A leucine sits among charged side chains on one helix of the target, an HTH marR-type domain-containing protein from Planctomycetota. A designed minibinder of 92 residues lays two helices against this face.

Target sequence: MATGISHRVEDLAHELFQVVTQICLSTLRGRRRAGDLKEIEFLTLSLLQANGTLIVGDIQRVLGVLPAQMSRVIRSLENRDRPLIQCRINSRDKRKIDVDLTANGEKALLDYQDKRVGRIVEQLSHLSDDDQEDLIRSLNKLHSLLDVR

Starting binder: HRRDKARTKQAINRMFYIAYKSGAPDSVLKDIVQVKKTANRVFKKIEAGEAGDLGEEVRILRRLLRKLRRGDKSGALAESLDILEDYVDRLQ

Modelled complex:
Amino acid sequence: MATGISHRVEDLAHELFQVVTQICLSTLRGRRRAGDLKEIEFLTLSLLQANGTLIVGDIQRVLGVLPAQMSRVIRSLENRDRPLIQCRINSRDKRKIDVDLTANGEKALLDYQDKRVGRIVEQLSHLSDDDQEDLIRSLNKLHSLLDVR
Amino acid sequence: HRRDKARTKQAINRMFYIAYKSGAPDSVLKDIVQVKKTANRVFKKIEAGEAGDLGEEVRILRRLLRKLRRGDKSGALAESLDILEDYVDRLQ
């Protein structure tokens, strides 16, 4: 008897989650140097890169952290010789603070990513040109799917 | 709009990456960030139903993209600039 739920789609979702998990695990090497972005700082910058200007409260809600921790992260990113974010009082609600990524924040984000993706680059270099093109097409489809959300 | 937004954001991020890795001066990197900020304002206005009020943003984007292209002697940013100029042209 056919069900109202596609087992093929469920299997695909499980496989995708498993692949994403393995990718995340493969990127854990090479951390814990002085001056490197902390994971929470990286996630904060990544949200800003993906979404543009965000208010502090929205960042906190997405990250699921306590207000004191969020305040320390924001201060850490802003209180530098070359700040990674810029904060401004929101023009429509003076209780809210808008956060933007600076050019130095973009640089720091890219440097963090580059340190983590080296193993993935090595693995991908073993694919044929045709297989790499197939992967690119699949990733473009995923980008389109996620943007629809 | 959503496809254009995604493609435009990707082009801006790629342009910053290429410029940064090729050693572009801070002024170029800051100009690219300004492109991103202005494009985000365009996206927000369109999403708020204010697409008829983009004149300022279009002028800023055209000026910045022209400046970036003039400074791109190697042509490394050409593909990204083409995508962005095409998007700006379609806003009118």
């Amino acid at each position: 008897m056919a069900t109202g739920i596609s087992h093929r789609v469920e299997d695909l979702a499980h496989e995708l989650f498993q692949v994403v998990t393995q990718i995340c695990l493969s990127t854990l090497r090479g951390r814990r140097r002085a001056g490197d972005l902390k994971e929470i700082e990286f996630l904060t910058l990544s949200l800003l890169q993906a979404n543009g200007t965000l208010i502090v409260g929205d960042i906190q809600r997405v990250l699921g952290v306590l207000p004191a921790q969020m305040s320390r992260v924001i201060r850490s990113l802003e209180n530098r010789d070359r700040p990674l974010i810029q904060c401004r009082i929101n023009s429509r609600d003076k209780r809210k603070i808008d956060v933007d990524l600076t050019a130095n924040g973009e640089k720091a984000l890219l440097d963090y990513q580059d340190k983590r993706v080296g193993r993935i680059v090595e693995q991908l270099s073993h694919l044929s040109d045709d297989d790499q093109e197939d992967l690119i097409r699949s990733l473009n489809k995923l980008h389109s799917l996620l943007d629809v959300r | 709009h959503r496809r254009d937004k995604a493609r435009t954001k990707q082009a801006i991020n790629r342009m910053f990456y290429i410029a940064y890795k090729s050693g572009a001066p801070d002024s170029v990197l800051k100009d690219i960030v300004q492109v991103k900020k202005t494009a985000n304002r365009v996206f927000k206005k369109i999403e708020a139903g204010e697409a008829g009020d983009l004149g300022e943003e279009v002028r800023i984007l055209r000026r910045l993209l022209r400046k970036l292209r003039r400074g791109d002697k190697s042509g490394a940013l050409a593909e990204s600039l083409d995508i962005l100029e095409d998007y700006v042209d379609r806003l009118q």

Every structure and outcome here is computed, with a prediction rather than an assay deciding each verdict. Each trial alters the working design, the best so far, and is compared with it. Residues mentioned with numbers of 49 or higher are the target's, and the rest are the binder's.

Are R2P and K21R tolerated together without loss of affinity? Yes, predicted affinity is about unchanged. R2 only grazes the target's V148, so proline has little contact to lose. Arginine at 21 keeps the positive charge and both of lysine's salt bridges, to D111 and D114. Neither swap is kept.

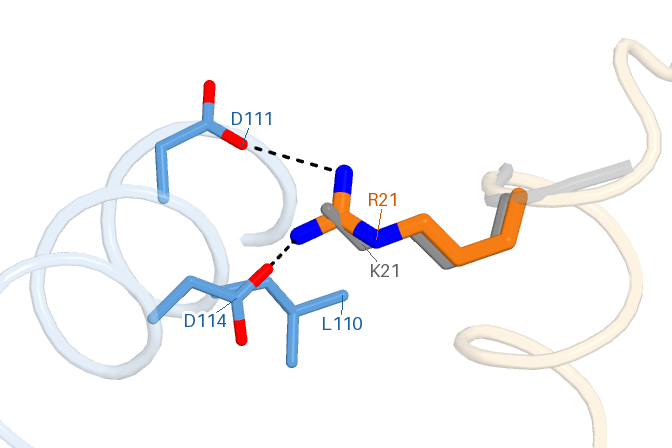
K21R beside the target's L110, D111 and D114, with the old side chain gray, the new one orange and target residues blue. In every panel, a dashed line is a polar contact in that particular model; the text follows the consensus of the predictions, so the two can differ.

Would the binder bind better or worse after Y17N? Worse, the prediction says. Both side chains touch the target's L110, but a short, polar asparagine probably covers the leucine less well than tyrosine does. Y17 stays.

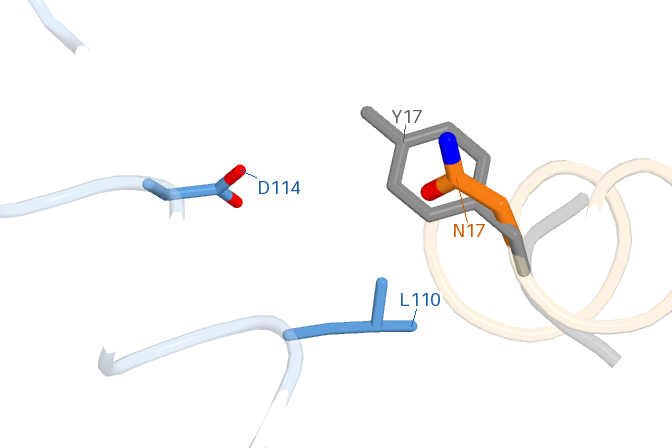
Y17N with the target's L110 and D114.

After K36R, does the binder hold the target more or less avidly? More avidly, as modelled. Arginine retains the salt bridge to E106 but drops lysine's hydrogen bond to the Q49 backbone, while the binder's N40 comes to rest against G52. That new contact may help, though the cause is uncertain. K36R enters the working design.

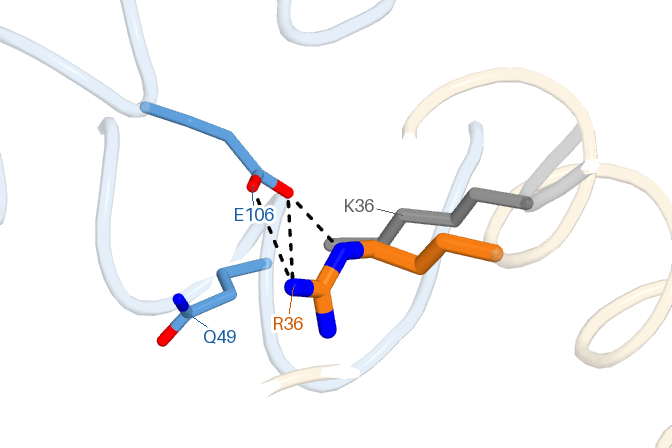
K36R with the target's Q49 and E106.

Are K30E and Q34E tolerated without loss of affinity? Yes, and predicted affinity even improves. Position 30 brushes the target's A103 before and after, and position 34 has no lasting contact either way, so the contacts do not explain the gain. Both swaps are carried forward.

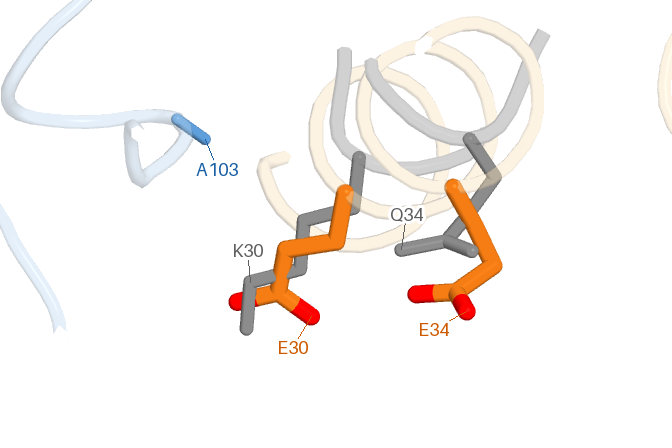
K30E and Q34E with the target's A103.

Would binding be better or worse after R2H and F16I? Much worse, by the prediction. Histidine at 2 merely skims D147 and V148. The F16 ring lies against A103, E106, K107 and L110, whereas isoleucine reaches only L110, and the binder's Y17 loses that leucine too. The missing ring is the likelier cause, though the swaps come as a pair. Both are dropped.

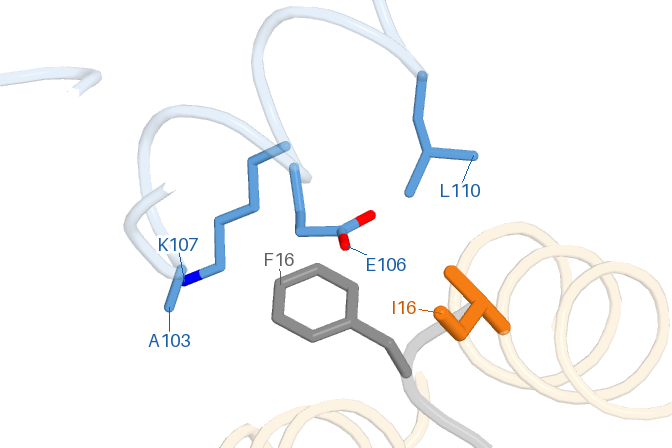
F16I with the target's A103, E106, K107 and L110.

After Y20H, does the binder bind more or less avidly? Less avidly, the model suggests. Tyrosine rests on K107, L110 and D111 and hydrogen-bonds to D111, while histidine keeps only K107. The shorter ring apparently cannot span this patch, and a new salt bridge from the binder's K9 to D147 does not make up for it. Y20 remains.

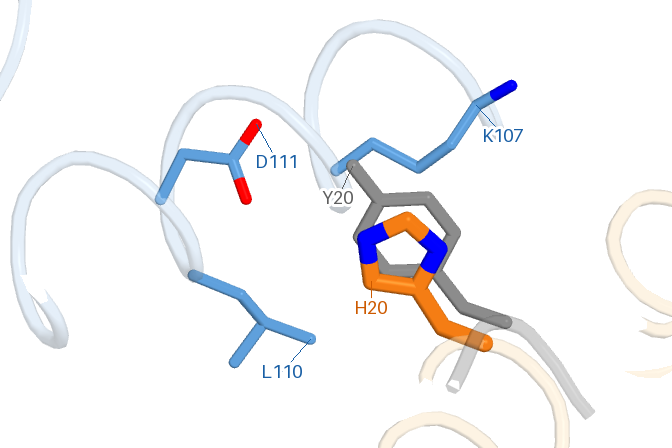
Y20H with the target's K107, L110 and D111.

Is H1F tolerated without loss of affinity? Yes, with computed affinity much the same. Neither ring at this end of the binder makes a stable contact with the target. The working design is unchanged.

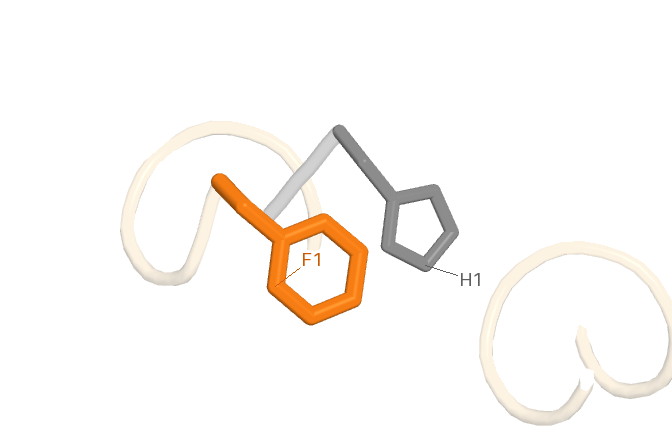
H1F, with no target residue near enough to be drawn.

Would the binder do better or worse with Y17R and N40H? Better, as predicted. Arginine still lies on L110, perhaps because its long carbon stem can stand in for the ring where asparagine falls short. Histidine keeps the packing of N40 against N51 and G52 and adds a hydrogen bond to the N51 backbone, and the binder's N13 now meets Q49. Neither swap can be credited alone, and both join the working design.

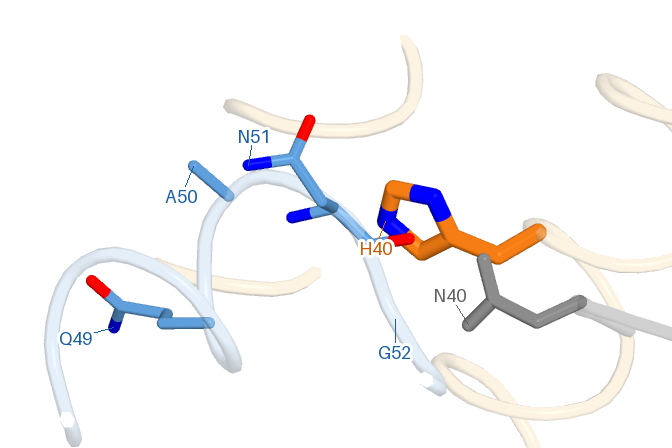
N40H with the target's Q49, A50, N51 and G52.

After R3Y and F16K, is binding more or less avid? Far less avid, in the model. Position 3 barely reaches S144 with either side chain. Lysine at 16 forms a salt bridge with E106 but gives up A103, K107 and L110, and the binder's N13 and R36 stop packing against Q49. A charge pair seems a poor substitute for the ring's broad nonpolar contact. Neither swap is adopted.

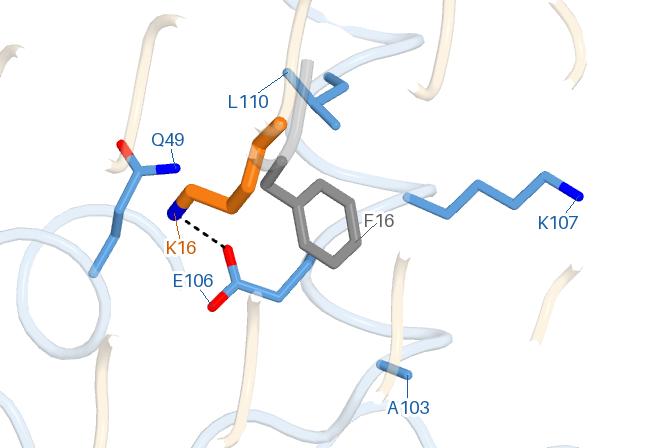
F16K with the target's Q49, A103, E106, K107 and L110.

Are F16H and K37L tolerated without loss of affinity? No, predicted affinity falls sharply. Histidine, smaller and more polar than phenylalanine, touches only E106. Leucine at 37 escapes the like charge of the target's R88, but forfeits a salt bridge to D100 and only grazes D100 and T53. Either could contribute, and both are discarded.

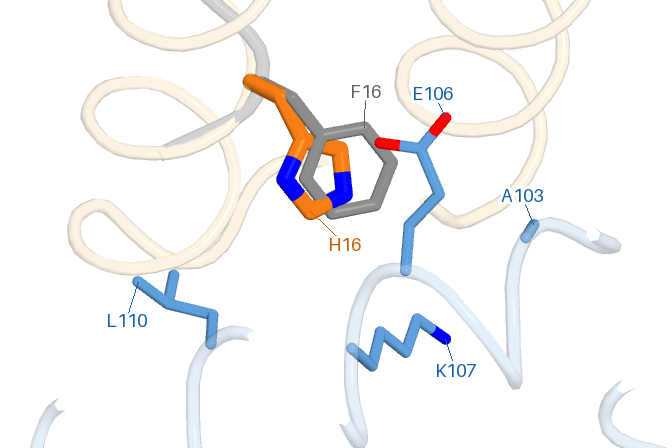
F16H with the target's A103, E106, K107 and L110.

Would the binder bind better or worse after A6H? Neither, it is expected to be similar. Alanine touches the target's H143, and histidine adds packing and a hydrogen bond with N140. Extra contacts at this edge seem to count for little, and A6 stays.

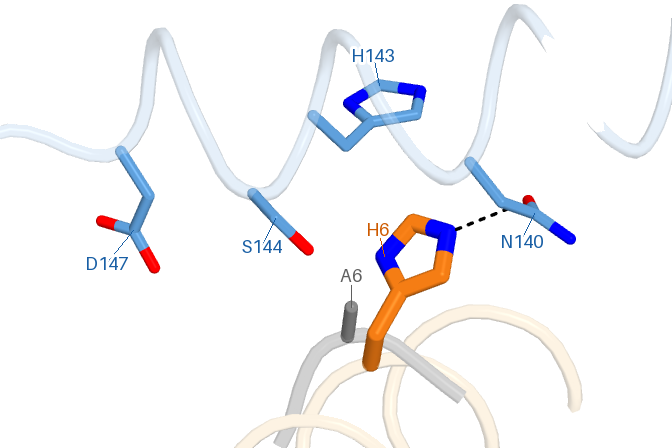
A6H with the target's N140, H143, S144 and D147.

After K37L alone, does the binder bind more or less avidly? Apparently neither, as modelled binding looks unchanged. Leucine still packs against D100, and losing the salt bridge there may be offset by relief from R88's repulsion. This points to F16H as the main cause of the earlier paired loss. K37 is retained.

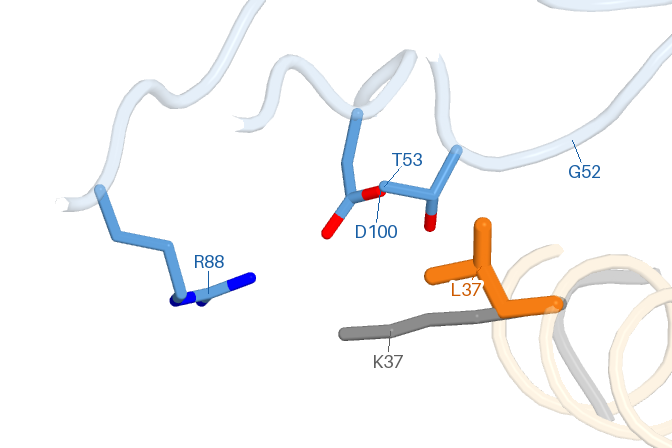
K37L with the target's G52, T53, R88 and D100.

Are R3F and A6L tolerated without loss of affinity? Yes, predicted affinity holds about level. Position 3 loses its faint touch on S144, while leucine at 6 lies against N140 as well as H143. As with histidine, more bulk here brings no clear benefit, and neither swap is kept.

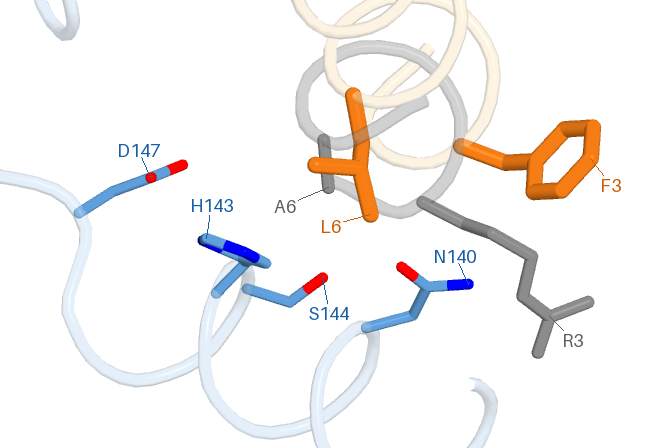
A6L and R3F with the target's N140, H143, S144 and D147.

Would binding be better or worse after K9T and K37H? Worse, according to the prediction. K9 packs against A50, hydrogen-bonds to its backbone and pairs with D147, and the short threonine does none of this. Histidine at 37 stays on D100, trading the salt bridge for a hydrogen bond to the L101 backbone. Since 37 accepts leucine, K9T is the likelier cause, though it is not tested alone. Both swaps are set aside.

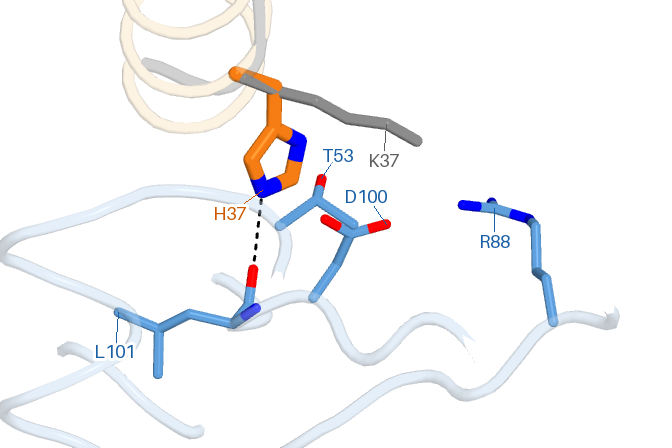
K37H with the target's T53, R88, D100 and L101.

After R17V and K21F, does the binder bind more or less avidly? Far less avidly, by the prediction, which no longer places the binder with confidence. Beforehand, R17 covers L110 and K21 pairs with D114. Valine is short and phenylalanine cannot form a salt bridge, so either might matter, but there are no reliable new contacts to read. The working design stands.

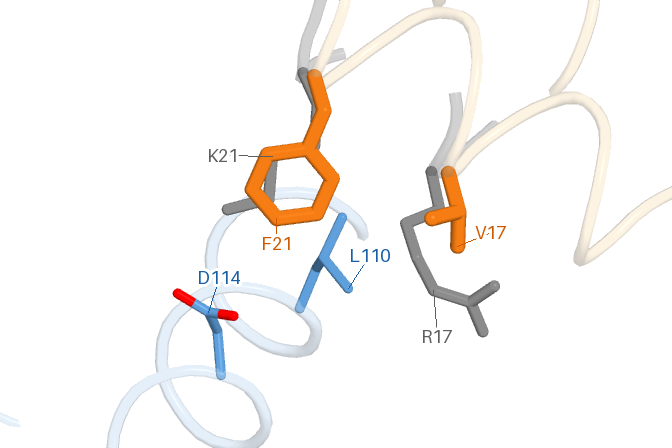
K21F and R17V with the target's L110 and D114.

Is K44P tolerated without loss of affinity? Yes, computed affinity is about the same. Lysine's hydrogen bond to the T53 backbone disappears, and proline makes no lasting contact. Proline often disturbs helices, yet this peripheral position seems forgiving. The swap is not adopted.

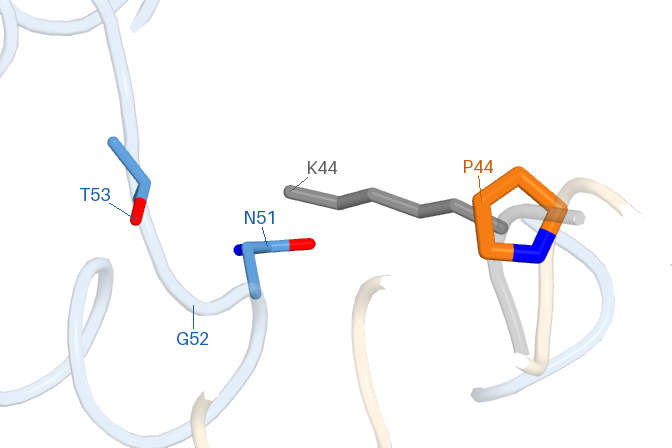
K44P with the target's N51, G52 and T53.

The best design overall carries Y17R, K30E, Q34E, K36R and N40H. It is predicted to bind far better than the start, with a confidently modelled interface.

Final binder: HRRDKARTKQAINRMFRIAYKSGAPDSVLEDIVEVRKTAHRVFKKIEAGEAGDLGEEVRILRRLLRKLRRGDKSGALAESLDILEDYVDRLQ

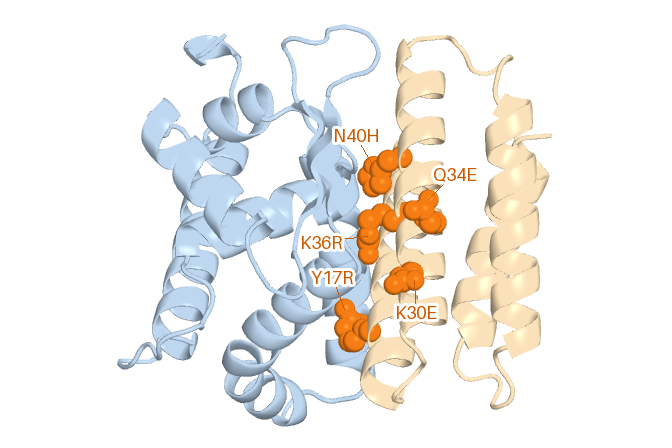
The final complex, with the target pale blue, the binder pale orange and side chains that differ from the start as orange spheres.

The predictions favor a binder that covers the target's helix around L110 with large side chains: phenylalanine at 16 across A103, E106, K107 and L110, tyrosine at 20 reaching D111, and a long residue such as arginine or tyrosine at 17. Around these, they favor a positive charge at 21 for D114, arginine at 36 for E106, and probably lysine at 9 for A50 and D147. Histidine at 40, against N51 and G52, and glutamates at 30 and 34 belong to favored pairs of swaps whose individual shares are unknown.

Positions 1, 2, 3, 6, 37 and 44 appear more permissive. The changes to avoid, on these predictions, are replacing the rings at 16 or 20 with smaller or charged groups, shortening 17, and probably removing the long, positive side chains at 9 and 21.